The target is the energy transducer TonB from Shewanella.

Target sequence: MKLALILCAFAFAISGCQSTSPQTNAAATQYVDLTQASSQEMASYWVLKHREEPRYPVEMAKNFEAGCVKLLLAINADGKVDYVKLLQSYPQDVFDFASAEAVGKWRWTAASSNPQHQPVLTIVDLSFKTSGSRNLKQWQQHCGTAS

Starting binder sequence: MKKISEKIFFIIPELAKKLRKKFKDVIPLVRQLSENEIQVQFYSKDKKVMLAGIFKSNEELKKAFKKLEKGESVILSQ

Co-folded model of the target and the binder:
């Protein structure tokens, strides 16, 4: 016959009030800024899955006009583009819509080194040239000197 | 980043999300015009500009978006 009364009182009673609901603002996305990153570092987060080429504006193609657009892209956790920010274009207001329309339809796959699907900001440079473009020196001055 | 641009980033995705309920491939295009002025354009797959203007605050952008929600195309020129 054993008489052993052992009262083990484990007080897990740090009942700190859970006063915080998840404050979900689904539109408030935090982006990793990769705008100064190498292409290798960018590829460690997201790899381009589907690319649509921008349409060369018909009048610019007819006139042998070349140009470029530098865009900041916000890539979300689904590998889609949340928005496009114009950083630079030459000529101004010529290739901007064609570039944004194409890039906005691009789709990205999270790299194996980005298992959390972290959203990012990145740079995309688009060039619009034909073999007969007339303004290649001006193009080089405006488009080829991004440092 | 310019000071005003951080707050505009939070609103622009929210507004685009609302538009995507009715329209496919809505893409916001943003341009920094000055330290305090941001040009914003929303367009869809059909290359229609649904809202365009130059904004100095989130409140100005929200007011323009309310007009768009009432079925008006909102083109604000400078």
């Amino acid at each position: 016959m054993k008489l052993a009364l052992i009262l083990c009182a484990f007080a897990f009673a740090i009942s700190g009030c859970q006063s915080t609901s998840p404050q979900t603002n689904a539109a408030a996305t935090q982006y990793v800024d990769l705008t100064q990153a190498s292409s290798q570092e960018m590829a460690s987060y997201w790899v381009l899955k589907h690319r649509e080429e921008p349409r060369y504006p018909v009048e610019m193609a007819k006139n042998f006009e070349a140009g470029c657009v530098k865009l900041l892209l916000a890539i979300n956790a689904d590998g889609k583009v949340d928005y496009v920010k114009l950083l630079q274009s030459y000529p101004q207001d010529v290739f901007d819509f064609a570039s944004a329309e194409a890039v906005g339809k691009w789709r990205w796959t999270a790299a194996s080194s980005n298992p959390q699907h972290q959203p990012v900001l990145t740079i995309v440079d688009l060039s619009f040239k034909t073999s007969g473009s007339r303004n290649l020196k001006q193009w080089q001055q405006h488009c080829g000197t991004a440092s | 980043m310019k000071k005003i641009s951080e707050k505009i980033f939070f609103i622009i995705p929210e507004l685009a999300k609302k538009l995507r309920k009715k329209f496919k491939d809505v893409i916001p295009l943003v341009r920094q015009l000055s330290e305090n002025e941001i040009q914003v354009q929303f367009y869809s797959k059909d290359k229609k500009v649904m809202l365009a203007g130059i904004f100095k605050s989130n409140e100005e952008l929200k007011k323009a978006f309310k007009k768009l929600e009432k079925g008006e195309s909102v083109i604000l020129s400078q």

All structures and effects described here were predicted by computation, with each design judged at its binding interface, and none was measured.

The first variant carried P28M, in the binder's first strand. P28 lay against the target's Y83 and shared a backbone hydrogen bond with its V84. With this substitution, the binder was predicted to bind about equally well. Methionine kept both interactions, while binder R20 gained a salt bridge to target D82 and binder I27 left target G104. The longer side chain apparently offered no net advantage, and the starting design remained the current lead.

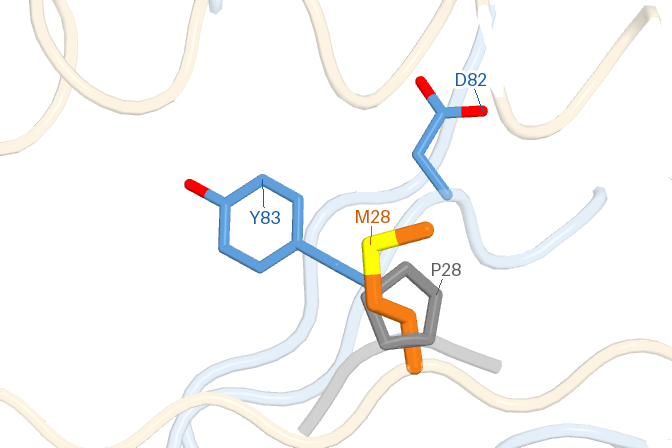
P28M beside target D82 and Y83, with the old side chain in gray, the new one in orange and target residues in blue. Only one of the repeated predictions is pictured each time, with dashes for its possible hydrogen bonds; a bond that most other predictions lack is treated as absent in the text.

The next variant combined F10L, P28I and Q39K. F10, in the first helix, rested on the target's A28, P28 met its Y83 and V84, and Q39, in the second strand, had no lasting contact. Together these substitutions greatly strengthened predicted binding, and all were carried forward. L10 only grazed A28, I28 kept the proline's partners, K39 stayed free, and binder P13 gained contact with target Y31. Isoleucine generally suits a strand, but the contacts did not explain so large a gain, and no single substitution could be credited.

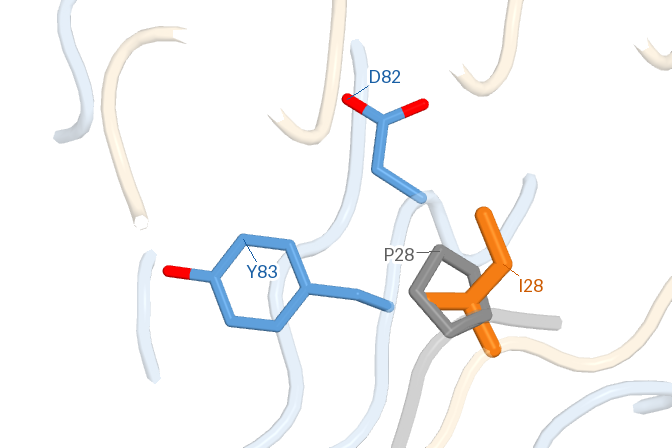
P28I beside target D82 and Y83.

Q32E altered a first-strand glutamine that just brushed the target's K85. The prediction suggested a binder about as potent as the current lead, so it was not kept. E32 formed a salt bridge with K85 and binder P13 reached target Y83, but binder F9 and K47 lost contact with target Y83 and E101, respectively. These losses may have offset the new charge pair.

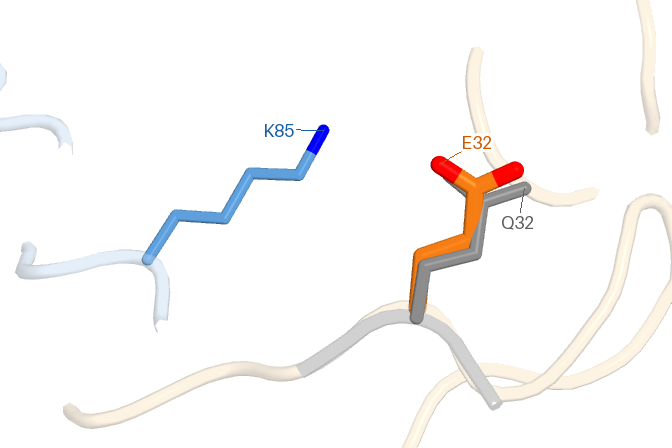
Q32E beside target K85.

P13K, I28L, Y43S and K47R were tried together. On the target, the helical P13 touched T29 and Y31, I28 met Y83 and V84, the second-strand Y43 lay against F97, and the loop residue K47 touched F97 and E101. According to the prediction, this variant bound far worse than the current lead. K13 retained only Y31, whereas L28 and S43 kept their predecessors' partners. R47 formed a salt bridge with target E101 but also approached target R55. Repulsion between the arginines may have contributed, though the substitutions could not be separated.

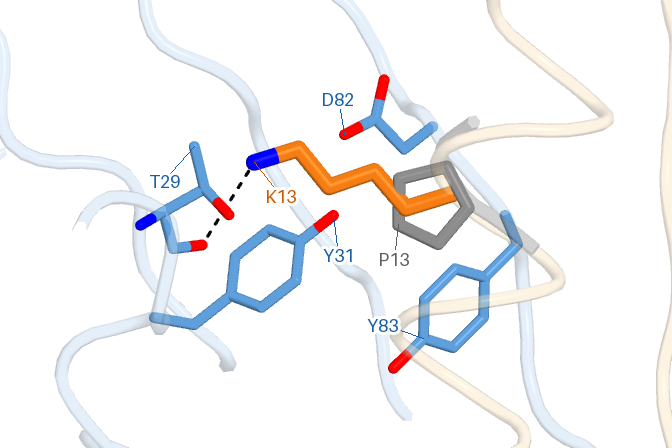
P13K with target T29, Y31, D82 and Y83.

R20T replaced a first-helix arginine that hydrogen-bonded to the backbone of target V81 and D82 and formed a salt bridge with D82. In summary, the prediction was a large setback. T20 made no lasting contact, and binder K47 left target E101. Threonine is short and uncharged, so it probably could neither reach that backbone nor complement the aspartate.

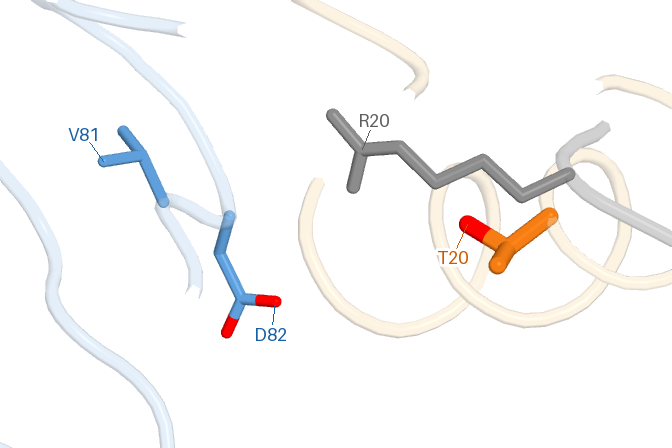
R20T near target V81 and D82.

R20K placed a different positive residue at the same site facing target V81 and D82. The modelled complex was likely looser than with the current lead. K20 kept the hydrogen bond to V81 but lost both interactions with D82, and binder K47 again left target E101. Length and charge seemed to recover part of what threonine had lost, but arginine's broad guanidinium group can donate hydrogen bonds to several partners more readily. R20 stayed.

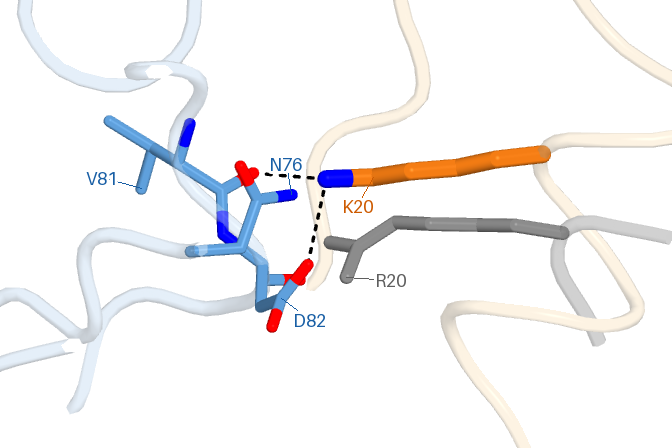
R20K with target N76, V81 and D82.

F9L changed a first-helix phenylalanine that lay against the target's Y83 and K85. With leucine there, the binder was expected to bind better, and this variant became the current lead. L9 touched only Y83. Binder P13 gained contact with target D82, while binder R20 lost its hydrogen bond to that residue's backbone. A smaller hydrophobic side chain may have let the helix settle more comfortably against the target's strand.

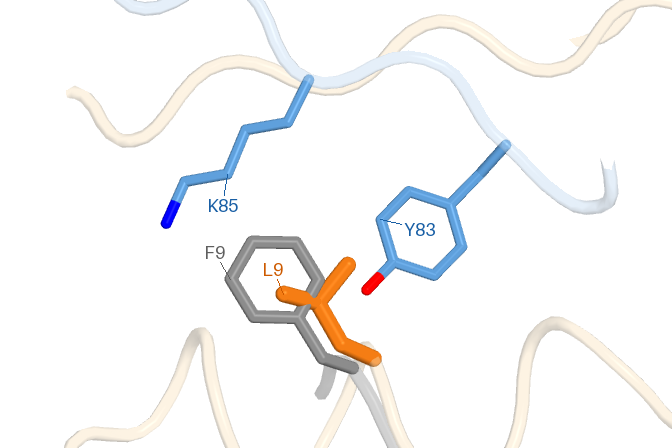
F9L beside target Y83 and K85.

Q32E was then tried on this new background, where the glutamine still only skimmed target K85. This time the substitution strengthened predicted binding and was kept. E32 both rested against K85 and formed a salt bridge with it, with no losses elsewhere. The two backgrounds differed only at position 9, so removing the phenylalanine from beside K85 may have allowed the charge pair to pay off. A substitution's value can depend on its neighbours.

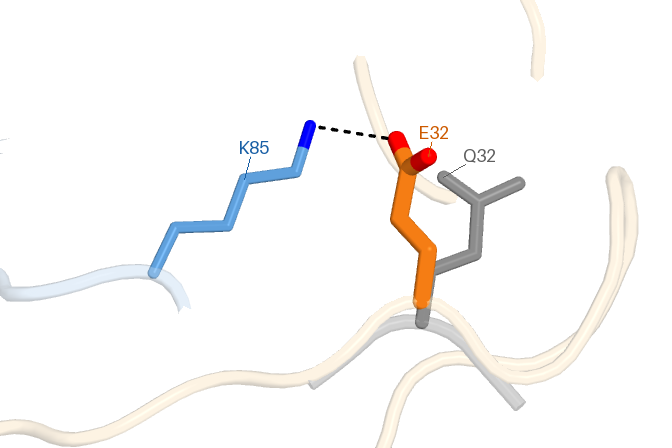
Q32E beside target K85.

Another variant joined L15F, I28P, E32Q and L68V. L15 and L68, in the first and second helices, had no persistent target contact, while I28 met target Y83 and V84, and E32 paired with target K85. The combination appeared, by prediction, to make the binder less potent than the current lead. F15 and V68 stayed off the target, and P28 added contact with target D82 while keeping the backbone hydrogen bond. Q32 lost the salt bridge, a plausible cause because it undid the preceding gain.

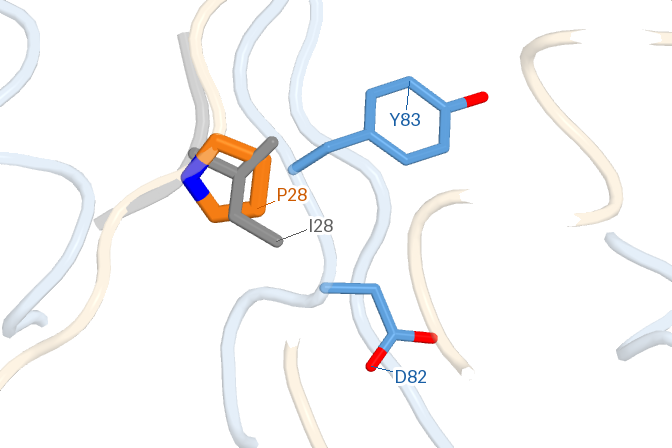
I28P beside target D82 and Y83.

L10A, I28P and Y43F came next. L10 grazed the target's A28, I28 met its Y83 and V84, and Y43 leaned on its F97. According to the prediction, the variant bound much like the current lead, which stayed in place. A10 still grazed A28, P28 again added target D82, and F43 retained F97. The tyrosine hydroxyl therefore seemed dispensable, although opposing effects could have cancelled.

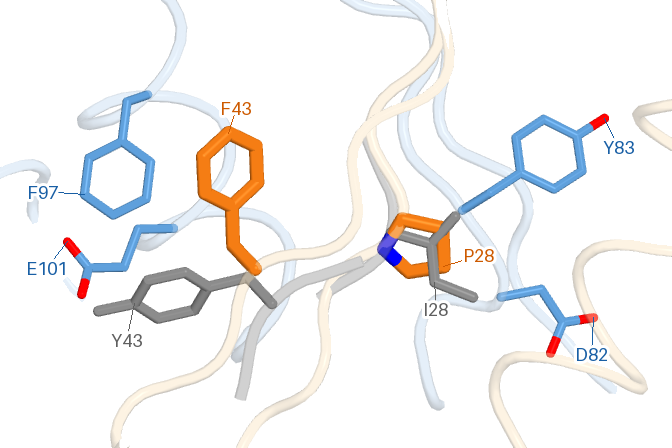
I28P and Y43F with target D82, Y83, F97 and E101.

V49H changed a binder loop residue with no regular target contact. The predicted result was a setback. H49 made no contact either, but binder D25 exchanged its contact with target K105 for a salt bridge to target R107. The effect was presumably indirect, and the contacts did not clearly explain it.

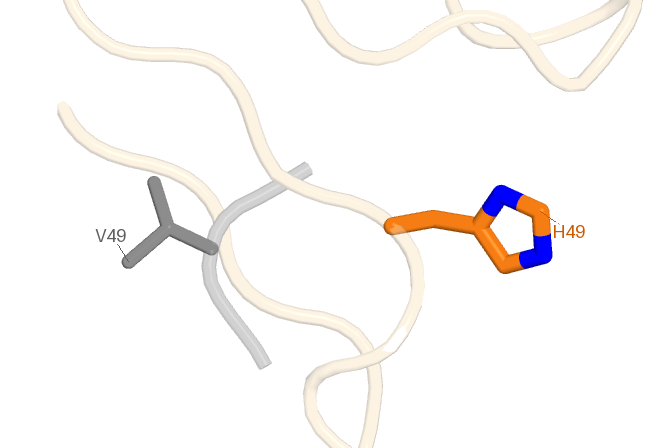
V49H, with the old binder laid onto the new pose and no target residue close enough to be drawn.

L10M, I28V, L29A and Y43G formed the next variant. L10 skimmed target A28, I28 met target Y83 and V84, the first-strand L29 nestled against target V84 and A100, and Y43 touched target F97. The computed complex was likely about as tight as with the current lead, and the variant was not adopted. V28 kept its contacts, A29 only brushed its partners, and M10 and G43 were out of contact. Binder Q41 now touched F97, perhaps compensating for the missing ring. With the backbone pairing intact, considerable trimming of side chains seemed tolerable.

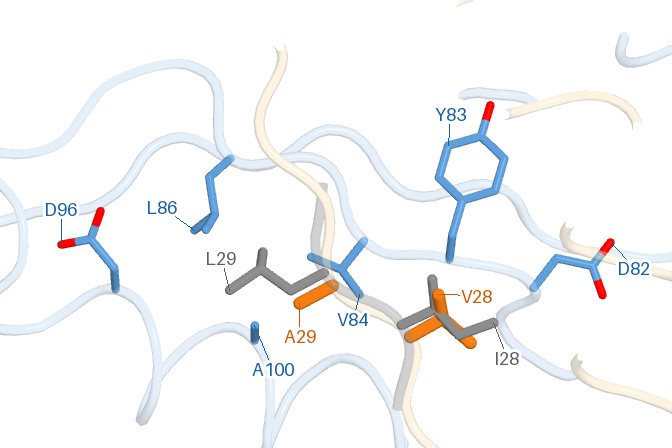
I28V and L29A with target D82, Y83, V84, L86, D96 and A100.

I11Q, I28P, Y43F and L68V were then combined. The helical I11 and L68 made no lasting target contact, I28 met target Y83 and V84, and Y43 lay against target F97. With these substitutions the binder was predicted to bind better, and all entered the current lead. P28 added target D82, F43 kept F97, and binder P13 reached Y83. E32 retained its salt bridge but no longer rested against target K85. I28P and Y43F had brought no gain alongside L10A, so Q11 or V68 may have helped indirectly, although neither touched the target and neither was tested alone.

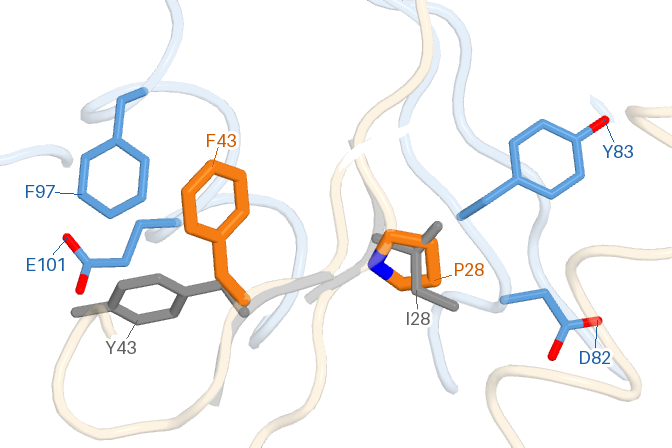
I28P and Y43F with target D82, Y83, F97 and E101.

L10I altered a leucine that by now had no consistent target contact. It left predicted binding essentially unchanged and was not kept. I10 just brushed target A28, suggesting that this position was peripheral.

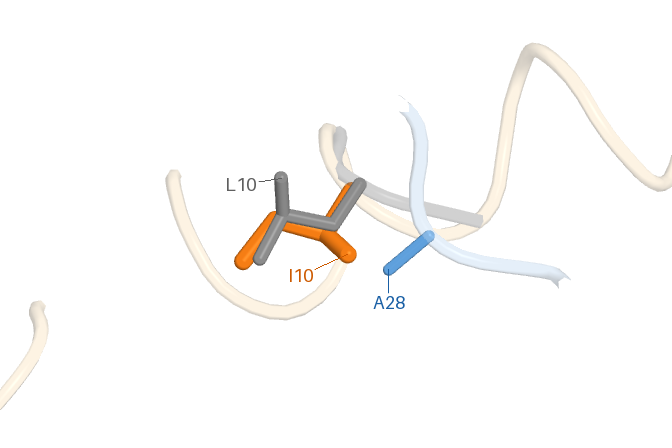
L10I near target A28.

D25E, L29Q, R31K and E32F changed the first strand and the loop before it. On the target, D25 touched K105, L29 lay against V84 and A100, R31 touched L86 and formed a salt bridge with D93, and E32 paired with K85. The prediction suggested a far less potent binder than the current lead. No reliable bound arrangement emerged, so new contacts could not be assigned. Putting a polar amide on a hydrophobic patch while removing the charge opposite K85 may have been too disruptive, but individual effects remained unknown.

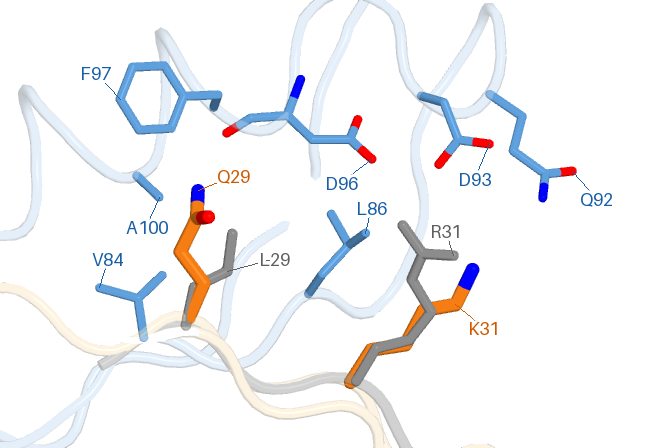
R31K and L29Q, with the variant laid onto the earlier design's pose, near target V84, L86, Q92, D93, D96, F97 and A100.

A further variant carried L9M, R20W, P28M and K47I. L9 touched target Y83, R20 hydrogen-bonded to the backbone of target V81, P28 met target D82, Y83 and V84, and K47 now had no lasting contact. According to the prediction, it bound far worse than the current lead. M9 kept Y83, M28 lost D82, and I47 stayed free. W20 merely brushed target K80 and V81, and binder D25 and I27 left target K105. Losing the arginine was a likely contributor, given the earlier replacements at position 20.

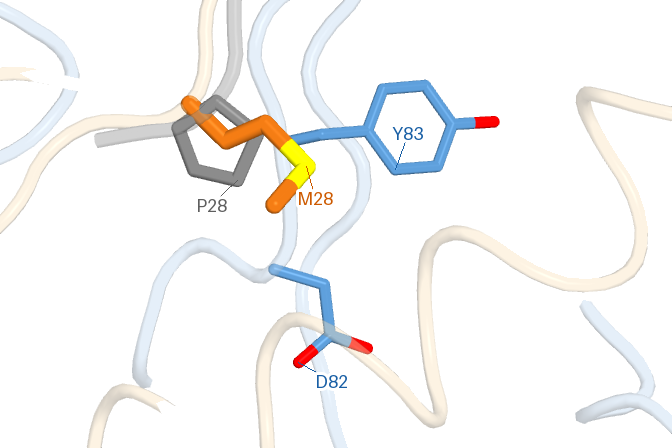
P28M beside target D82 and Y83.

Q11E, E32Q, F43Y and V49G were also tried together. Q11 and V49 had no persistent target contact, E32 paired with target K85, and F43 lay against target F97. The predicted outcome was a large setback. E11 and G49 remained out of contact and Y43 kept F97, but Q32 lost the salt bridge. Binder R20 also lost its hydrogen bond to target V81, and binder D25 and I27 left target K105. The missing charge pair probably contributed, and glycine may have loosened the loop.

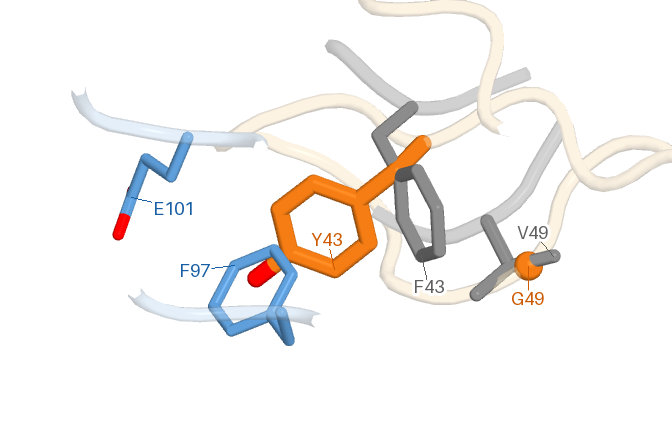
F43Y and V49G with target F97 and E101.

The best design overall was the variant that added I11Q, I28P, Y43F and L68V. It differed from the start by F9L, F10L, I11Q, Q32E, Q39K, Y43F and L68V, with position 28 back at proline. It was predicted to bind far better than the start, through a confidently modelled interface.

Final binder sequence: MKKISEKILLQIPELAKKLRKKFKDVIPLVRELSENEIKVQFFSKDKKVMLAGIFKSNEELKKAFKKVEKGESVILSQ

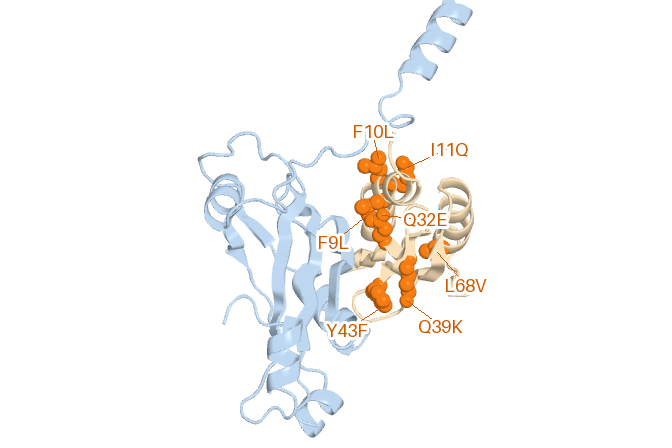
The whole final complex, with the target in pale blue, the binder in pale orange and side chains that differ from the start as orange spheres.

The predictions favored a binder strand paired with the target's strand, through backbone hydrogen bonds from binder positions 28 and 30 to target V84 and L86. Position 28 accepted several nonpolar side chains against target Y83. Along the same binder strand, the best design placed I27 against the target's helix, L29 against target V84 and A100, and R31 opposite target D93, though none was tested alone. Glutamate at position 32 was favored opposite target K85 once position 9 was leucine.

In the binder's first helix, the predictions preferred leucine to phenylalanine at position 9, where it joined I12 and P13 around target Y83, and arginine at position 20 for reaching the backbone of target V81. Position 10 was permissive, and an aromatic residue at 43 suited target F97 without appearing essential. The predictions argued against replacing R20, removing the charge at 32, replacing V49 despite its lack of contact, or changing the chemistry of several residues along the paired strand at once.